Editing a nanobody against MlpB

The target is the MlpB protein from Cystobacterineae, possibly a single domain of it: MMLTGACTQQAAPAMKMTPAPPVPEQSAGQQGHLTRVTDRSLVCMVNDQHMGRPQIPVEVSGRTYYGCCEMCKDRLANDATFRTATDPVSQRPVDKATAVIGVTQDNSALYFENDQTFAAYSRQAAGASR

The starting nanobody, numbered sequentially rather than by an antibody scheme: QVQLQESGGGLVQAGGSLRLSCAASGSVLSSAKMGWYRQAPGKQREFVAISIGDLTFYAGSVKGRFTISRDNAKNTVYLQMNSLEPEDTAVYYCNVFQLGRLYWGQGTQVTVSA

Computed backbone of the complex, before any changes:
């Protein structure tokens, strides 16, 4: 049996999944401009997208994660690989529940172990394509 | 490092279909997030479809009409687009995210005429 698990729950039905984030205007050629996410509940931690609306909380071992659907909740509860990310600067693992979170202009969420790696990434992204 | 090449864009009449392909060169993990995004003139780039692990996600405006699939053996992600509407006109980009790094393709133009 070969089933792909599908979390087909989309953003609100009357709107696109690209909420109007507080991110600054971006030039057409610059892809990595990063804005700090202050409310992690707006991020689906399974698809790593800033959704622009409160996601479903999932408590695991005293930490709170957020998912966009019931299947996402199940994955966050039962699969530790969805609860961790790799810091793009340090390359070390970080917990999504406690990480510093940045969002790109395409609403992708990136996870950082601290403010220093977030700041370093933001400088690189502002000056270079990746 | 990963390089991405989209193909399959073009001009199509409303109601028609297109299949986009995005071939990745380099080492791509089966756990990598691969996705399709689009940017229409004068608008912000928006999410279209994402494949991560065995999960798929779709924007509401394309659900039921578009299907993402991936072939990990070929490092390729596809977007089957059916029942196209003029509002689907945009440059379509694929991306790959793995090991903390985000890679983008150059984009392929899709134009849907009324």
């Amino acid at each position: 049996m070969m089933l792909t698990g599908a979390c087909t729950q989309q953003a609100a039905p009357a709107m696109k999944m690209t909420p109007a984030p507080p991110v600054p205007e971006q030039s057409a050629g610059q892809q990595g401009h990063l804005t700090r996410v202050t409310d992690r509940s707006l991020v689906c931690m399974v698809n790593d997208q800033h959704m622009g609306r409160p996601q479903i909380p999932v408590e695991v071992s005293g930490r709170t994660y957020y998912g966009c659907c019931e299947m996402c909740k199940d994955r966050l509860a039962n699969d530790a690989t969805f609860r961790t990310a790799t810091d793009p600067v340090s390359q070390r693992p970080v917990d999504k529940a406690t990480a510093v979170i940045g969002v790109t202009q395409d609403n992708s969420a990136l996870y950082f172990e601290n403010d220093q790696t977030f700041a370093a990434y933001s400088r690189q992204a502002a000056g270079a394509s990746r | 490092q990963v390089q991405l090449q989209e193909s399959g864009g073009g001009l199509v009449q409303a109601g028609g279909s297109l299949r986009l392909s995005c071939a990745a060169s380099g080492s791509v993990l089966s756990s990598a997030k691969m996705g399709w995004y689009r940017q229409a003139p004068g608008k912000q780039r928006e999410f279209v479809a994402i494949s991560i692990g065995d999960l798929t996600f779709y924007a509401g405006s394309v659900k039921g009409r578009f299907t993402i699939s991936r072939d990990n053996a070929k490092n390729t992600v596809y977007l089957q687009m059916n029942s196209l509407e003029p509002e689907d006109t945009a440059v379509y980009y694929c991306n790959v995210f793995q090991l903390g790094r985000l890679y983008w393709g150059q984009g392929t133009q899709v134009t849907v005429s009324a």

None of these binders was made or assayed, so all structures and binding effects are predictions.

1. The first design combined D54K in CDR2 with N95Y, F97L and L99N in CDR3, and was predicted to bind much worse than the start. Binder D54 had formed a salt bridge with target R75, F97 had rested against target L110, and L99's backbone had hydrogen-bonded to target Q91; N95 had no lasting contact. The variant could not be placed reliably. Lysine facing arginine suggests charge repulsion, but any of the edits could have contributed.

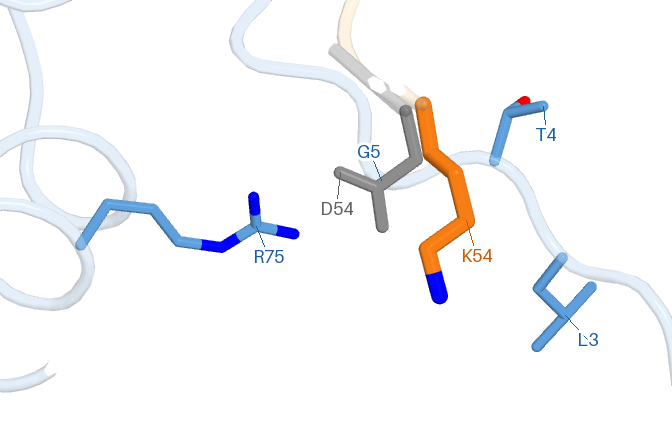
D54K overlaid on the earlier pose near target G5 and R75, with the old side chain gray, the new one orange and target residues blue. These views use one predicted model apiece and draw its polar contacts as dashes; some don't hold up in repeat predictions, and the text doesn't count them.

2. K33Y, in CDR1, was expected to hurt badly. The lysine had hydrogen-bonded to target Q49 and the backbone of target N47 and D48, whereas tyrosine gave no dependable pose. A rigid ring probably cannot replace a flexible amine that reaches several acceptors at once.

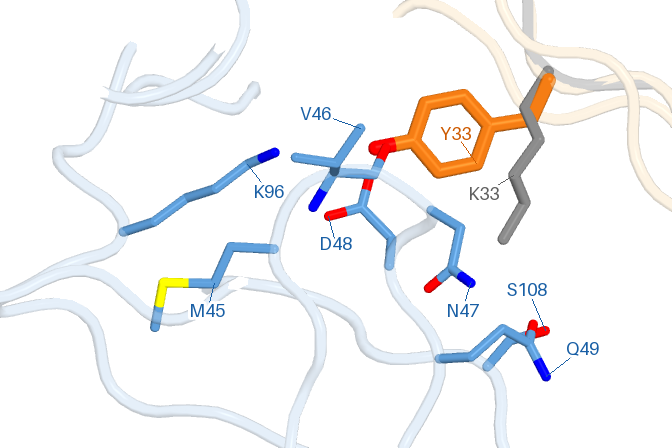
K33Y overlaid on the earlier pose, with target N47, D48 and Q49.

3. With I50Y and L55Y in CDR2, predicted binding was much weaker. Binder I50 had lain against target Q49, and L55 against target G5, M71 and R75. No convincing complex emerged, perhaps because one or both rings were too bulky for spaces that had held aliphatic side chains.

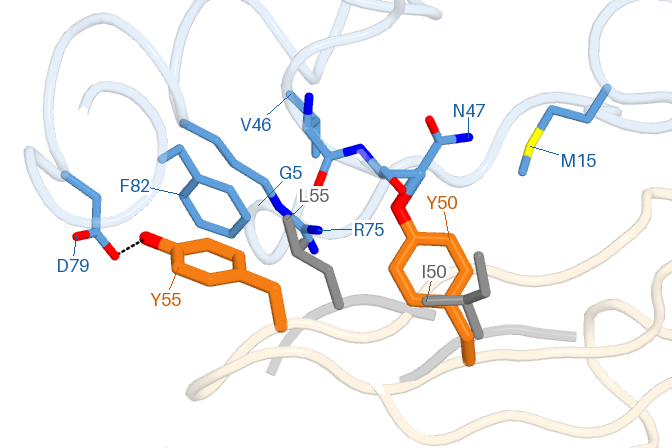
L55Y and I50Y, shown with target V46, N47, R75 and F82.

4. L102I, in CDR3, had a positive predicted effect and gave the best design so far. Leucine had only grazed target T104 and R130. In a shifted pose, isoleucine contacted target Q31 and L110 and made a backbone hydrogen bond to Q31, while framework R45 and Y93 reached target P24. The gain may have come from this repositioning as much as from the side chain.

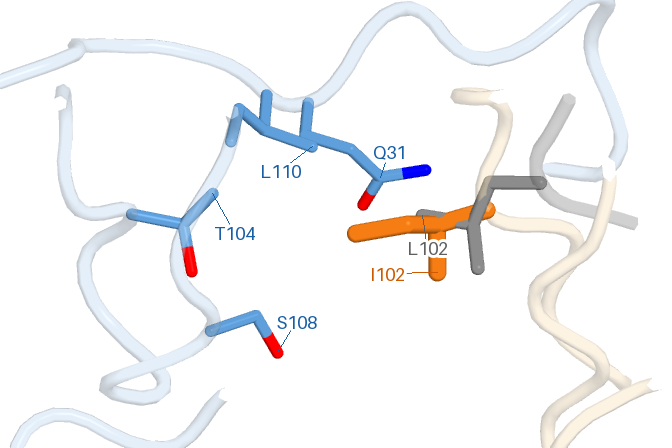
L102I beside target Q31, T104, S108 and L110.

5. Adding Y58G in CDR2 and G100P in CDR3 weakened predicted binding. Binder Y58 had shared a backbone hydrogen bond with target Q9, which glycine barely reached, possibly because it loosened the strand. P100 gained a backbone bond to target Y121 and binder K33 gained hydrogen bonds, but binder R45 lost target P24 and D106, and I52 lost target F82. Both edits were dropped.

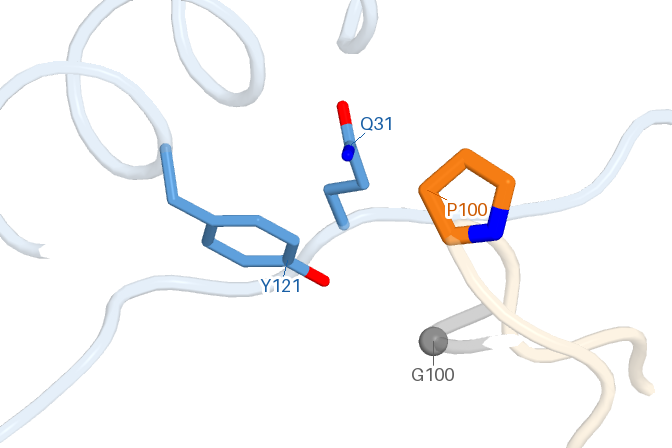
G100P near target Q31 and Y121, with the old binder overlaid on the new pose.

6. The L55R design was predicted to bind far worse than the best design so far. Leucine's contacts with target G5, M71 and R75 gave way to an undetermined pose. A positive charge seems poorly suited to a spot between a methionine and another arginine.

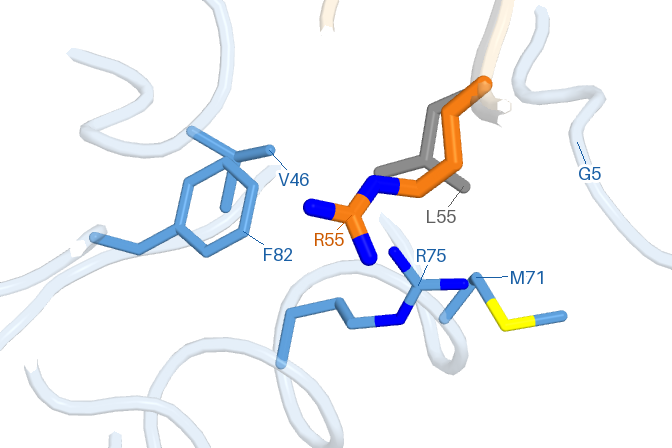
L55R overlaid on the earlier pose, with target G5, M71 and R75.

7. For L55Y alone, the predicted effect was strongly negative. Tyrosine hydrogen-bonded to target R75 and contacted target F82, but left G5 and M71. The pose moved, breaking binder D54's salt bridge and the framework contacts with target P24. The ring apparently fitted only at the expense of other interactions.

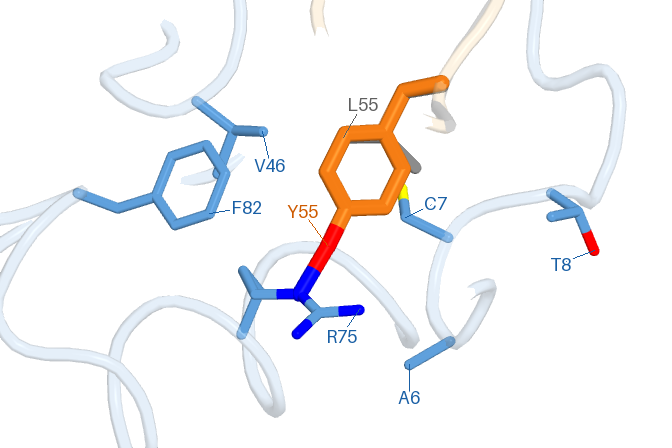
L55Y near target R75 and F82, with the old binder overlaid on the new pose.

8. Next came L29P in CDR1, I52V and T56N in CDR2, and L99R in CDR3. Predicted binding was stronger, making this the best design so far. With the pose shifted, V52 touched target V46 instead of F82, and R99 made a backbone hydrogen bond to target Q91, which leucine had only brushed. N56 lacked threonine's bonds to target G5 and C7, and position 29 stayed out of contact. Binder Y37 and F97 reached target S108 and R101 reached target P88, while contacts with target P24 and between F97 and L110 were lost. No single edit could be credited.

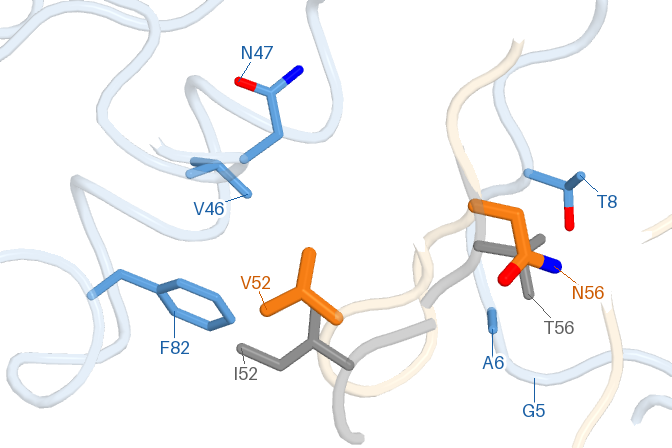
T56N and I52V, with target G5, T8, V46 and F82.

9. Together, L55F, F57H, F97L and G100K were expected to hurt severely. Binder F57, in CDR2, had nestled against target V46, N47, C68 and C72, with L55 on M71 and R75, F97 on S108, and G100 scarcely in contact. The complex could no longer be modelled with confidence. Smaller, more polar histidine may suit that largely nonpolar patch poorly, though its effect was not isolated.

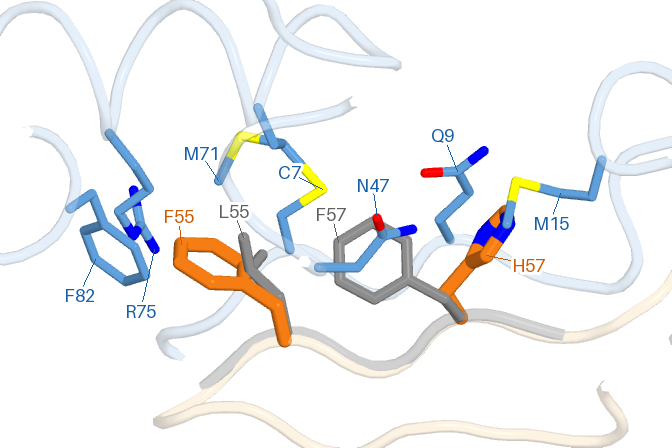
F57H and L55F overlaid on the earlier pose, with target C7, N47, M71 and R75.

10. A design with F97K and the reversion I102L, both in CDR3, was predicted to bind better and became the best design so far. Where phenylalanine had leaned on target S108, lysine formed a salt bridge with target D48 and a hydrogen bond to the backbone of target A109. Position 102 kept its contact with target L110. Binder K33 gained bonds to target D48 and Q49, and framework F47 met target Q9. Charge pairing is the likeliest explanation, although the edits were not separated.

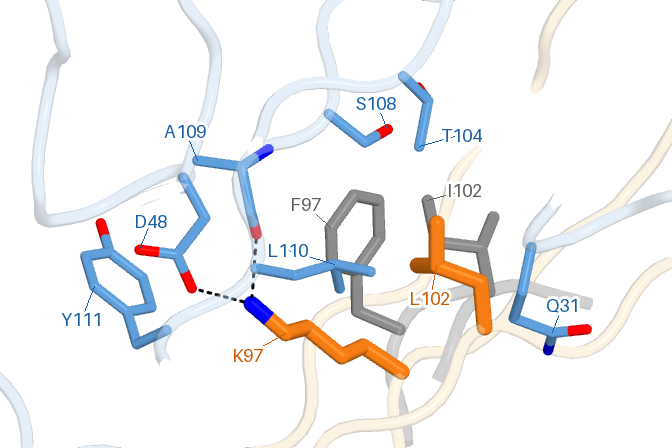
F97K and I102L, with target D48, S108, A109 and L110.

11. N56L with R99L left predicted binding about the same, and neither was kept. In the best design so far, N56 made backbone hydrogen bonds to target G5 and C7; leucine preserved them and added contact with target A6. L99 likewise retained the backbone bond to target Q91, though without arginine's packing. Main-chain bonding may explain why such different side chains were tolerated.

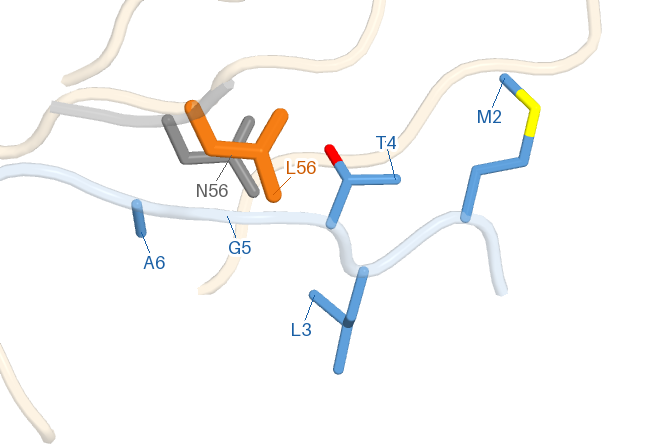
N56L alongside target residues M2 through A6.

12. Predicted binding was far weaker with L55F and G100P. The nanobody adopted a different pose, with F55 against target M51 and C68 instead of G5, M71 and R75. P100 lost even glycine's faint contact with target T86, P88 and L110. An oversized ring, a stiffened CDR3 or both could have been responsible.

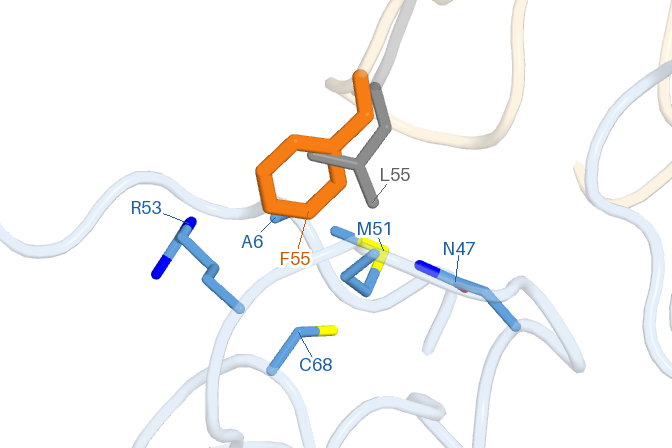
L55F near target M51 and C68, with the old binder overlaid on the new pose.

13. V28I and S31T in CDR1, combined with N56S and R99L, had a large negative predicted effect. Position 28 remained out of contact and T31 only skimmed target N47 and C68. The binder shifted: position 56 lost its backbone bonds, L99 moved from target Q91 to N47 and M71, and framework F47, G60 and K63 let go of target T8 and Q9. The contacts do not reveal which edit caused this.

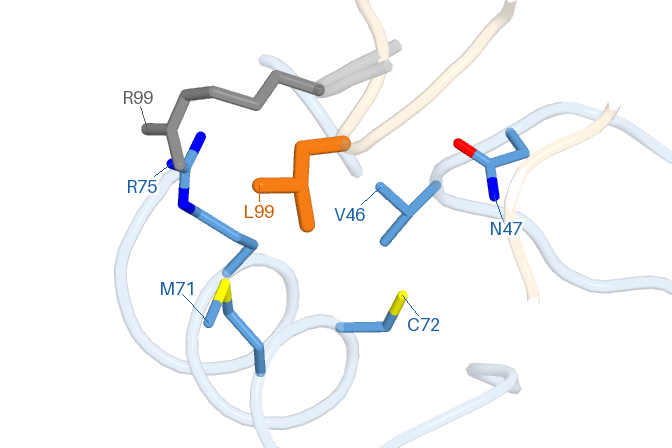
R99L near target N47 and M71, with the old binder overlaid on the new pose.

14. G100F by itself was expected to hurt greatly. Glycine had sat at the edge of contact with target T86, P88 and L110, and phenylalanine yielded no trustworthy pose. There may be no room for a ring, or the loop may need glycine's flexibility.

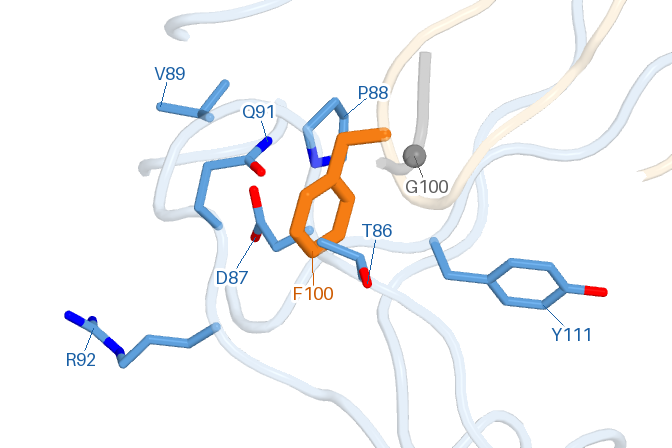
G100F overlaid on the earlier pose, with target T86, P88 and Y111.

15. The combination of V52A, N56H, F57H and G100F was predicted to bind much worse. Binder V52 had contacted target F82, N56 had paired with the target backbone, and F57 had covered the patch around target C68 and C72. The variant's placement was uncertain. Since G100F alone had done the same, this said little about the CDR2 edits.

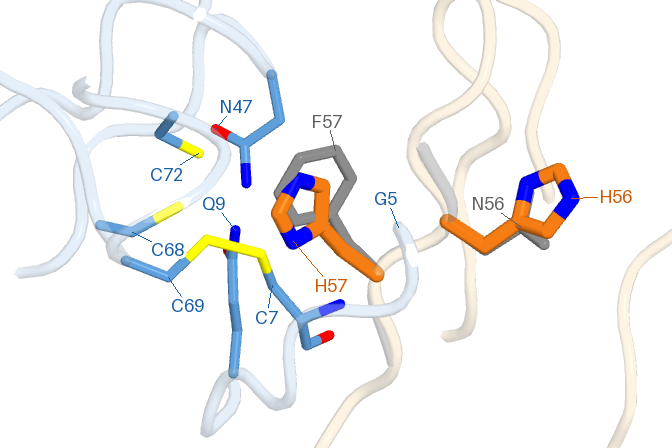
F57H and N56H overlaid on the earlier pose, with target G5, C7, C68 and C72.

16. Y58P and L102V made predicted binding much weaker. Position 58 lost its backbone bond to target Q9, and position 102 no longer reached target L110. In the shifted pose, binder K33 traded its bonds to the target backbone for a salt bridge with target D48. Proline has no amide hydrogen for strand pairing and valine is shorter than leucine, so either could have contributed.

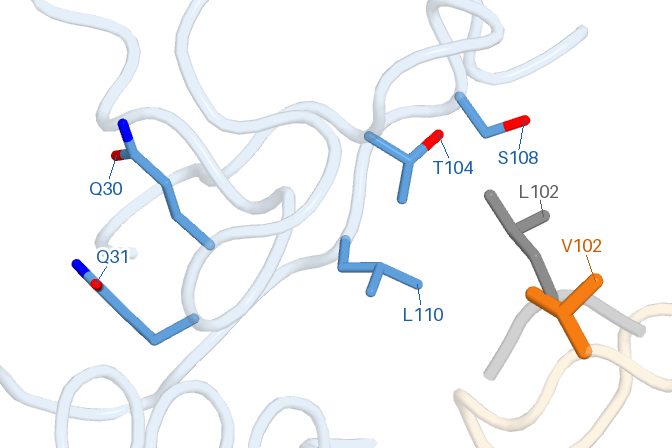
L102V with target T104, S108 and L110.

17. For G100Y, the predicted effect was heavily negative. Glycine's light touch near target T86 and P88 was replaced by a complex with no reliable pose. As with phenylalanine, crowding or an altered loop shape is a plausible cause.

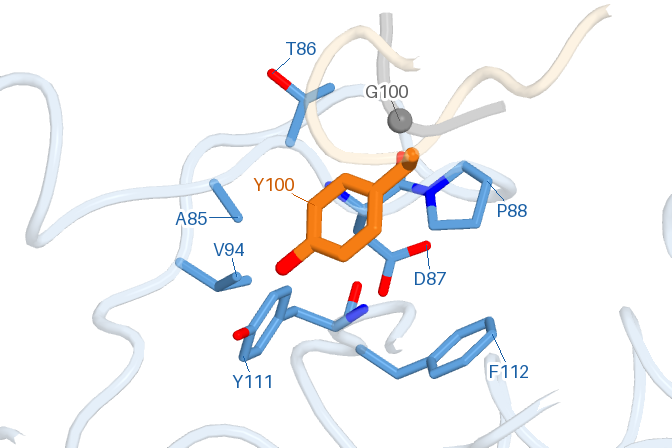
G100Y overlaid on the earlier pose, with target T86, D87, P88 and Y111.

18. With V52L, the design was predicted to bind far worse. Valine had contacted target F82, whereas leucine only grazed target N47, and the shifted pose pulled binder F57 off target V46. Isoleucine had also fitted here, so branching at the beta carbon may matter more than size.

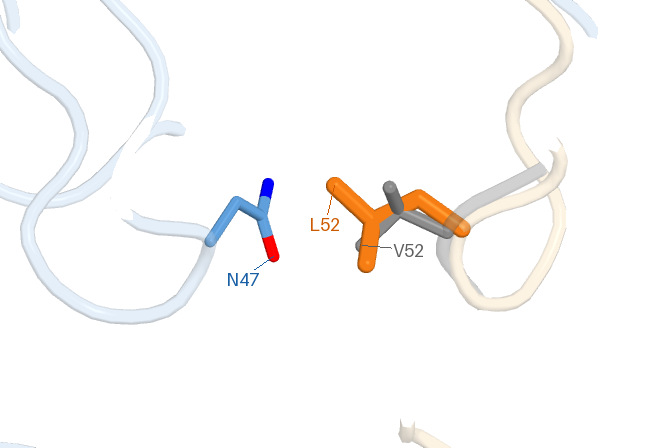
V52L near target N47, with the old binder overlaid on the new pose.

Design 10 was the best overall, with a confidently modelled interface and far stronger predicted binding than the start. It carried L29P, I52V, T56N, F97K and L99R: QVQLQESGGGLVQAGGSLRLSCAASGSVPSSAKMGWYRQAPGKQREFVAISVGDLNFYAGSVKGRFTISRDNAKNTVYLQMNSLEPEDTAVYYCNVKQRGRLYWGQGTQVTVSA

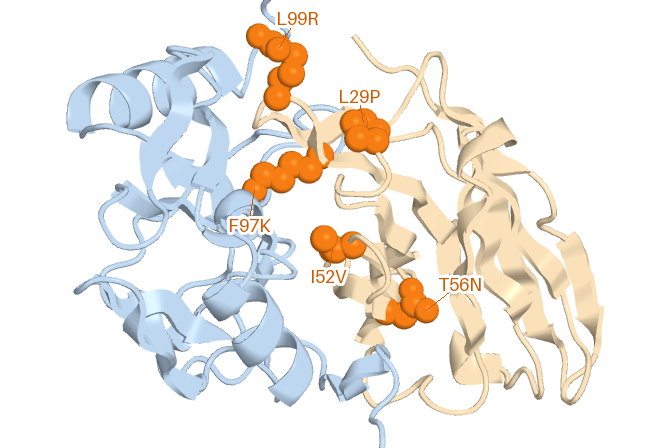
The final complex, with the target pale blue, the binder pale orange and side chains that differ from the start as orange spheres.

The predictions favor a binder whose CDR2 pairs with the target backbone from G5 to Q9, through N56, Y58 and neighboring G60. Position 56 accepted leucine, whereas designs with glycine or proline at 58 fared worse. Nonpolar contact comes from a beta-branched residue at 52 near target F82, leucine at 55 against target M71, phenylalanine at 57 over target V46, C68 and C72, and leucine or isoleucine at 102 against target L110.

They also favor complementary polar groups: binder K33 and K97 around target N47, D48 and Q49, binder D54 opposite target R75, and framework R45 opposite target D106. The clearest things to avoid, each predicted to hurt on its own, are tyrosine at 33, leucine at 52, arginine or tyrosine at 55, and an aromatic ring in place of G100.